# Antibody replacements against a Streptacidiphilus STAS domain

Our target was a STAS domain-containing protein from Streptacidiphilus.

Target sequence: MDADPALAVVVLEHGSVAEVLLAGELDVEAAPRLRVAVTQILIDPQVRRIDVDVSLVNFCDSSGLTALIRARVQARGFGVPLCLVRVGPRLRRLLRLTGLWDVLDCTGVEDVP

Starting heavy (HC) and light (LC) variable domains, each numbered sequentially: VH: QVQLVQSGAEVKKPGSSVKVSCKASGGSFSFILISWVRQAPGQGLEWMGWILTTLGYTNYAQKFQGRVIITADESSNTAYMELNSLKSEDTAVYYCAKSREKEGPGGLYKVFSFIDIWGQGTMVTVSS VL: DIVLTQTPLSLPVSLGDQASISCRSSQSLLHSDGNTNLHWYLQKPGQSPKLLIYKVSNRFSGVPDRFSGSGSGTDFTLKISRVEAEDLGVYFCSQNDYKYPYTFGAGTKLELK

The two are predicted to dock like this:
């Protein structure tokens, strides 16, 4: 298909850590795309942790937050921790207001070297 | 299959800047990871940073943070590395290098940690 | 930063000899046995580096089977069972850790006696 998806997903493979870079809009239409990506990562038995880099996410609504929570639950079912990293100021505010900052084990943009 | 062809040698004075180009041909320039690695004469290899093309996401070695700018131009399939405030110790061969990638189902892009393709290198000499 | 120490720095050989090159990391690279991002490159005189072995022991496409890699944790070895003239040059190990920067060993020069 020639339609551009609202969310791009790139996996940087570093052995036991999968670094998942998300770019674009994290909403109801992006949720299946995230689910498929996390599933593909989890079938590799060598992966021991997933870090989801959200620094290029420019929009996130409640459906997007639900998708992240579901991705974490999916990973937990395989015994694999999933964390949000490089969280920007706008998404940080949303995660704090919704009480999800600690739930998703987040770190912010300013905390990255 | 993919080839990385770099711009020619440069002679620069201390305090100036250099911008080295790296043109990719024979393959896709979308969602690839291009590293820049330098080698001073008689020395080993030093990683400077990378860019993930299409998204423009960069990662720089702390040693070069603030002096290096890595960019990519999708319309010309070319990556660039600009190094500012040159010193004599910046004299080196500069390589661009591509990590192995794999396109998966549903537009998922996987990028491996190892480099599979290197450019031919660009000699940059910094002398007064 | 992870420091890779190669020994020897110079390895004089006769054609047909077995050669062994060591790479020791300042930190354990073990994420799991099959998942260590330790790679080997050969740089022939006047050329750019070329990949030989990725993830400790996997020969890259077109690399002859006289090259083999092994190791775990902090200690890694590249072996050449019978050195040929085309094998002469400088061998580098590299590690490509999730926590940047990527680093290289200082190199081992394989040269004729």
């Amino acid at each position: 298909m020639d339609a551009d998806p609202a969310l791009a997903v790139v996996v940087l493979e570093h052995g036991s850590v999968a670094e998942v870079l998300l770019a674009g809009e994290l909403d109801v239409e992006a949720a299946p795309r995230l689910r498929v990506a996390v599933t593909q990562i989890l079938i590799d038995p060598q992966v021991r942790r997933i870090d989801v880099d959200v620094s290029l996410v420019n929009f996130c609504d409640s459906s997007g937050l639900t998708a992240l929570i579901r991705a974490r639950v999916q990973a937990r079912g395989f015994g694999v921790p999933l964390c949000l990293v490089r969280v920007g100021p706008r998404l940080r505010r949303l995660l704090r207001l919704t009480g999800l900052w600690d739930v998703l084990d987040c770190t912010g943009v300013e905390d990255v070297p | 299959q993919v080839q990385l062809v770099q711009s020619g040698a440069e002679v620069k004075k201390p305090g100036s800047s250099v911008k080295v180009s790296c043109k990719a041909s024979g393959g896709s320039f979308s969602f690839i990871l291009i590293s820049w690695v330098r080698q001073a004469p008689g020395q080993g290899l030093e990683w400077m940073g990378w860019i993930l093309t299409t998204l423009g996401y960069t990662n720089y070695a702390q040693k070069f943070q603030g002096r290096v700018i890595i960019t990519a131009d999708e319309s010309s399939n070319t990556a660039y590395m600009e190094l500012n405030s040159l010193k004599s110790e910046d004299t080196a061969v500069y390589y661009c290098a591509k990590s192995r990638e794999k396109e998966g189902p549903g537009g998922l892009y996987k990028v491996f940690s190892f480099i599979d393709i290197w450019g031919q290198g660009t000699m940059v000499t910094v002398s007064s | 930063d992870i420091v890779l120490t190669q020994t020897p720095l110079s390895l004089p050989v006769s054609l047909g000899d077995q050669a062994s090159i060591s790479c020791r990391s300042s930190q354990s690279l073990l994420h799991s046995d099959g998942n260590t991002n330790l790679h080997w490159y050969l740089q022939k005189p006047g050329q750019s580096p070329k990949l030989l072995i990725y993830k400790v022991s996997n020969r890259f496409s077109g690399v002859p089977d006289r090259f083999s890699g092994s190791g775990s944790g902090t200690d890694f070895t590249l072996k050449i069972s019978r050195v040929e003239a085309e094998d002469l040059g400088v061998y580098f190990c590299s590690q490509n850790d999730y926590k940047y920067p990527y680093t290289f060993g200082a190199g081992t020069k394989l040269e004729l006696k």

Every structure and binding outcome here was a computer prediction, not a measurement.

## HC G107->A

Under HC G107->A, predicted interaction with the target was essentially unaffected. This CDR-H3 glycine had grazed target V9 and R33, and alanine brushed only R33. The pose shifted: HC P105 reached target V36, while HC G106 lost its backbone hydrogen bond to R33. The changes apparently balanced, and the starting design remained the parent.

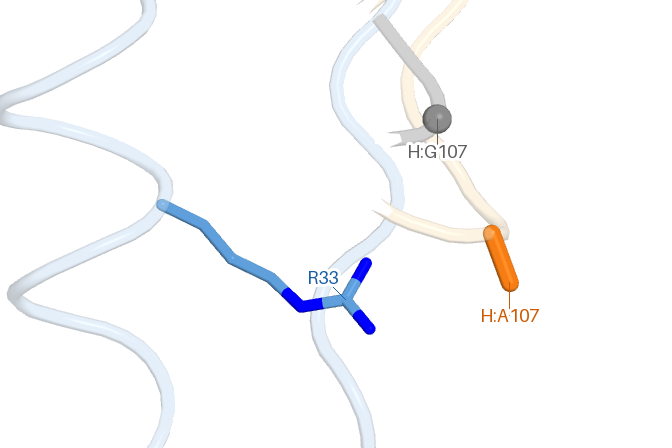
HC G107->A beside target R33, with the old side chain gray, the new one orange and target residues blue. Here and below, any dashes link polar atoms that lie close in one sampled model; the text follows the consensus of the predictions, so the two can differ.

## LC K55->R

When LC K55->R was made, predicted binding stayed put. The CDR-L2 lysine had formed a salt bridge with target E13, which arginine hardly reached. HC K110 picked up a bridge to that glutamate, perhaps compensating. The parent stood.

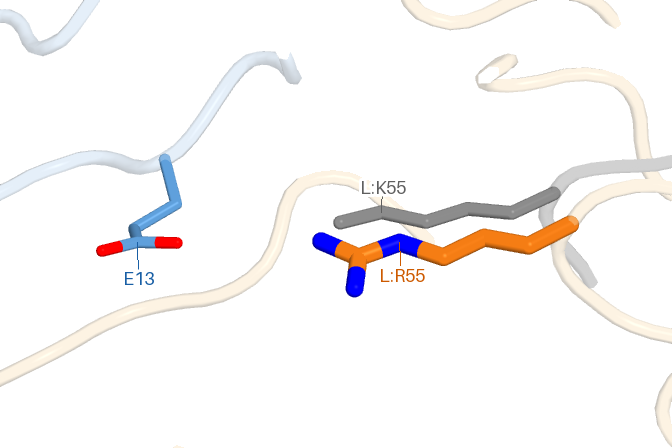
LC K55->R with target E13.

## HC Y109->R

The outcome of HC Y109->R was no real change in modelled binding. This CDR-H3 tyrosine lay against target V10 and made backbone hydrogen bonds with V9 and V11, like a neighbouring strand. Arginine kept the V10 contact and V11 bond, suggesting that the ring was dispensable. Tyrosine stayed.

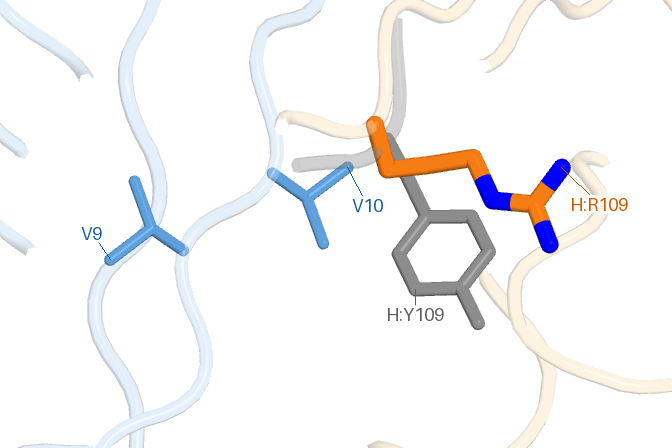
HC Y109->R with target V9 and V10.

## LC G34->D

With LC G34->D, interaction was predicted to be favoured, giving us a new parent. Neither residue at this CDR-L1 position held a steady target contact. Elsewhere, HC G107 gained a backbone bond with target V9, HC S113 rearranged its bonds to E13, and LC N37 lost its bond to the H14 backbone. Aspartate may have altered the loop's preferred shape, but the contacts offered no clear explanation.

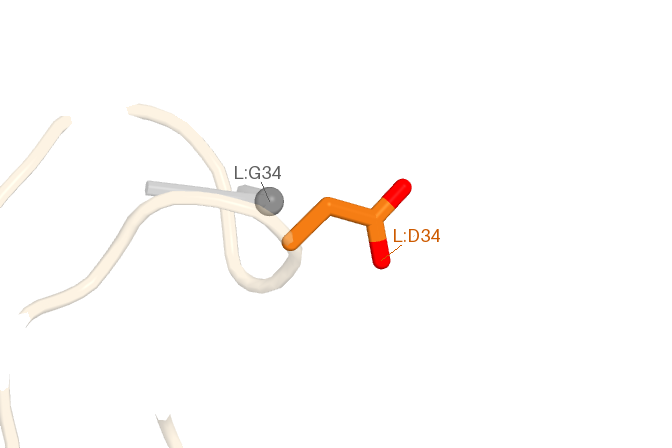
LC G34->D, with the old binder laid onto the new pose and no target residue close enough to draw.

## HC K110->F

On making HC K110->F, computed binding went up, and the replacement was carried forward. In CDR-H3, lysine had rested against target E13, whereas phenylalanine leaned on V11. Covering that nonpolar strand residue with a ring plausibly outweighed the loss of backbone bonds from HC G106 to target R33 and from HC G107 to V9.

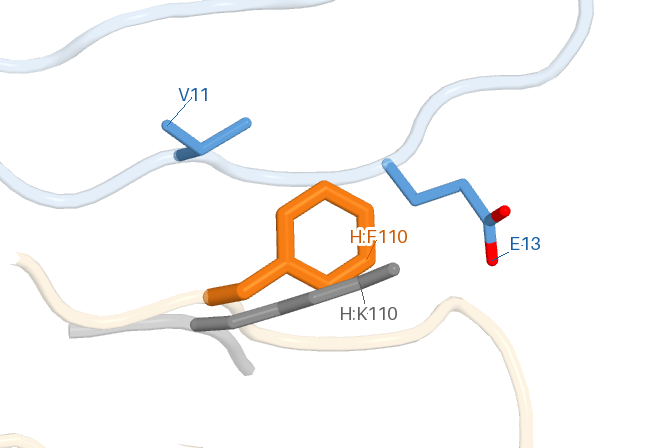
HC K110->F with target V11 and E13.

## HC L108->I

The result of HC L108->I was a gain in predicted binding, so isoleucine joined the parent. The CDR-H3 leucine had sat between target V9, on a strand, and V36 and A37, on a helix. Isoleucine retained these and added R33. Both side chains are equally large and hydrophobic, so branching nearer the backbone probably gave a better fit.

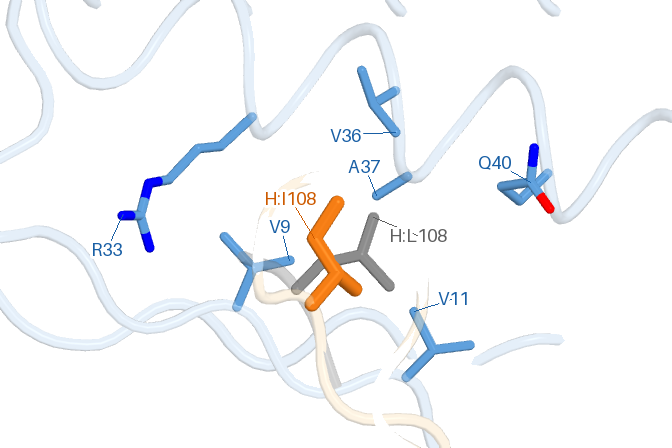
HC L108->I among target V9, V11, R33, V36, A37 and Q40.

## LC Y98->F

Under LC Y98->F, modelled interaction was about the same. The CDR-L3 tyrosine had touched target H14, V17 and E19 and hydrogen-bonded to D51. Phenylalanine, lacking the hydroxyl, kept only H14. Next door, LC K99 gained a salt bridge with target D51 but approached the like-charged R49. That looked like an even trade, and tyrosine stayed.

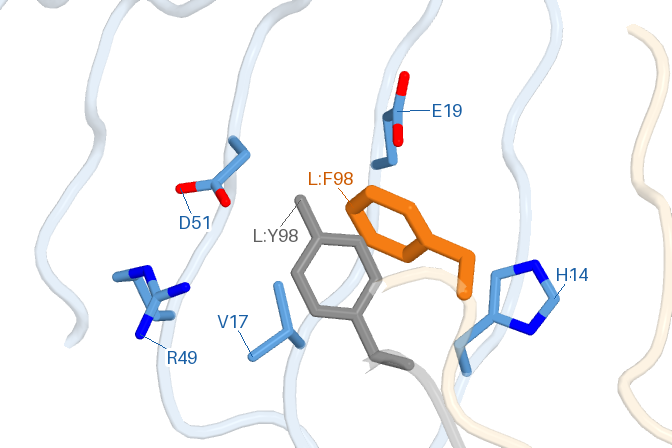
LC Y98->F with target H14, V17, E19, R49 and D51.

## LC N37->P

With LC N37->P in place, predicted binding held level. The CDR-L1 asparagine had only skimmed target E13, H14 and G15. Proline settled against H14, and LC N35 gained contact with G15. A compact ring seemed tolerable here, but the parent was unchanged.

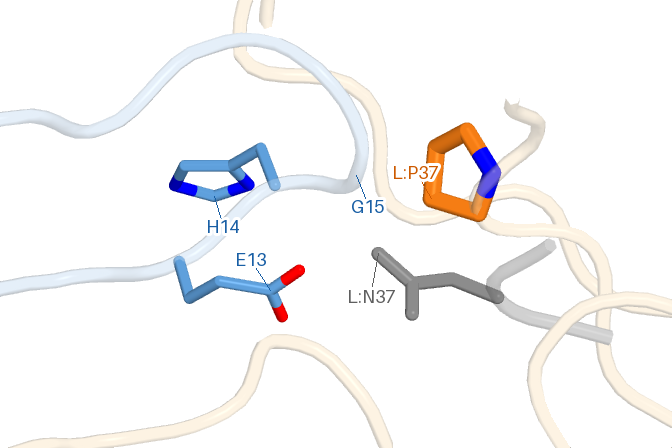
LC N37->P with target E13, H14 and G15.

## LC D33->Y

LC D33->Y brought no real change in computed binding. The CDR-L1 aspartate had lain against Q46, in a target loop, and the larger tyrosine made only glancing contact there. The ring evidently found little extra surface to cover, and it was dropped.

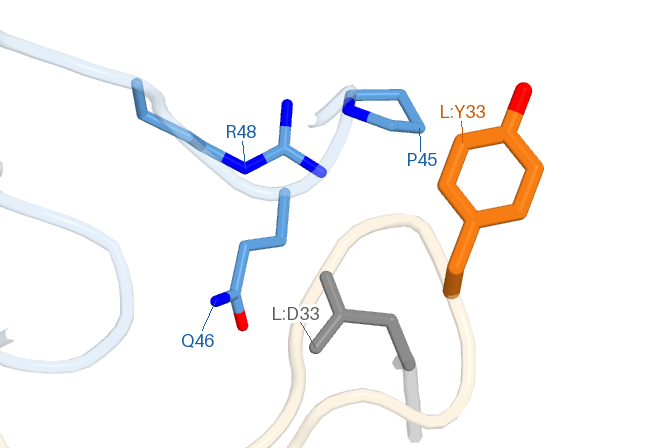
LC D33->Y near target P45, Q46 and R48.

## HC F112->H

Under HC F112->H, interaction was predicted to be largely unaffected. This CDR-H3 phenylalanine had scarcely met target E13, while histidine hydrogen-bonded to it. However, HC Y57 lost its bond to target R86, and HC Y109 its backbone bond with V9, possibly cancelling the benefit. We kept the parent.

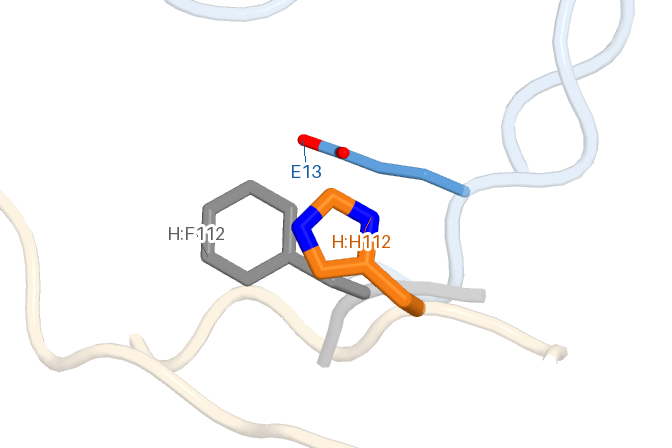
HC F112->H with target E13.

## HC I108->G

When HC I108->G was made, predicted binding went down. Glycine gave up isoleucine's packing against target V9, R33, V36 and A37, offering just a backbone hydrogen bond to R33. HC Y109 shifted from target V10 toward V9, V11 and V36, apparently without making up the loss. Together with the leucine round, this suggested that the site needed a well-shaped hydrophobic side chain. Isoleucine stayed.

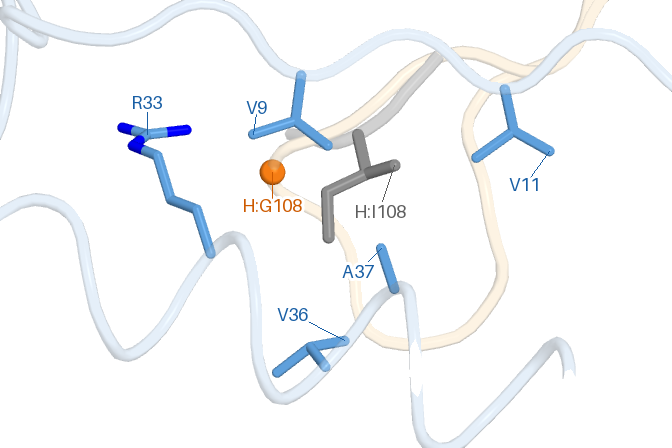
HC I108->G among target V9, V11, R33, V36 and A37.

## HC Y109->R on the updated parent

The outcome of HC Y109->R was again no real change in modelled binding. As before, arginine preserved tyrosine's contact with target V10 and backbone bond with V11, while losing the V9 bond. The position again seemed tolerant, and the parent stood.

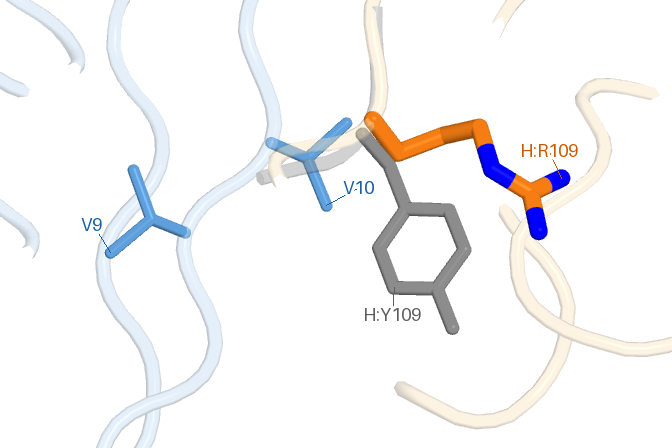
HC Y109->R with target V9 and V10.

## LC T36->N

Under LC T36->N, predicted interaction was favoured, and this became the parent. Neither threonine nor asparagine at this CDR-L1 site touched the target consistently. The new contacts came from the heavy chain: HC L33 met target L12, HC K102 formed a salt bridge with E13, and HC P105 reached V36. HC L55 lost target L21, and HC S113 lost a backbone bond to E13. The effect was presumably indirect, by a route the contacts did not reveal.

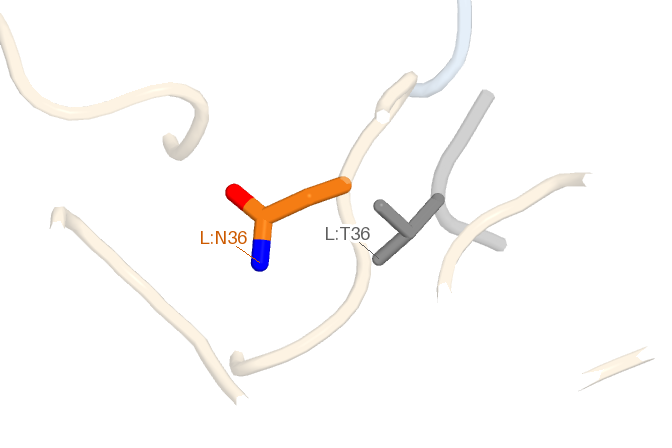
LC T36->N, with no target residue close enough to draw.

## LC N37->L

With LC N37->L, computed binding fell, so asparagine was retained. In this parent it lay against target H14 and G15, while leucine kept only H14. The HC K102 salt bridge and an HC S113 hydrogen bond, both to target E13, also disappeared. Since proline had been tolerated in an earlier parent, leucine's bulk seemed a likelier cause than lost polarity.

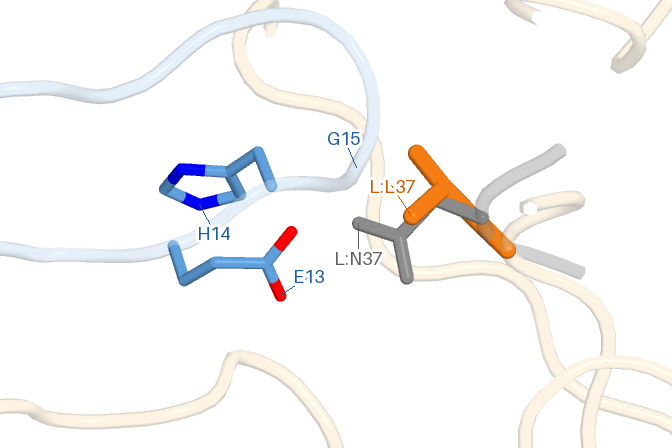
LC N37->L with target E13, H14 and G15.

## What the predictions favoured

The best design combined LC G34->D, HC K110->F, HC L108->I and LC T36->N. Its interface was modelled with confidence, and its predicted binding was far better than at the start.

Final sequences: VH: QVQLVQSGAEVKKPGSSVKVSCKASGGSFSFILISWVRQAPGQGLEWMGWILTTLGYTNYAQKFQGRVIITADESSNTAYMELNSLKSEDTAVYYCAKSREKEGPGGIYFVFSFIDIWGQGTMVTVSS VL: DIVLTQTPLSLPVSLGDQASISCRSSQSLLHSDDNNNLHWYLQKPGQSPKLLIYKVSNRFSGVPDRFSGSGSGTDFTLKISRVEAEDLGVYFCSQNDYKYPYTFGAGTKLELK

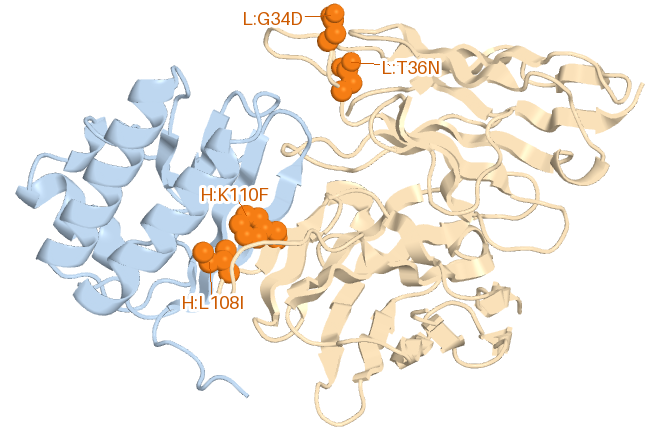
The final complex, with the target pale blue, the binder pale orange and side chains differing from the start as orange spheres.

So what did this target want? The predictions favoured CDR-H3 running along target V9 to E13, with backbone bonds from HC Y109, V111 and S113. They preferred isoleucine at HC 108, between strand and helix, and phenylalanine over lysine at HC 110, against target V11. HC 109 accepted tyrosine or arginine.

Around that core, HC F31, L33, W50, L52, L55 and Y57 covered the nonpolar face formed by target V10, L12, L21 and L56, although none was varied. The polar side paired target E13 with HC K102 and LC K55, and target H14 with LC Y98, Y100 and Y102. Just off the interface, the models favoured aspartate at LC 34 and asparagine at LC 36.

A new hydrogen bond alone did not ensure a predicted gain, and the replacements to avoid were glycine at HC 108 and leucine at LC 37.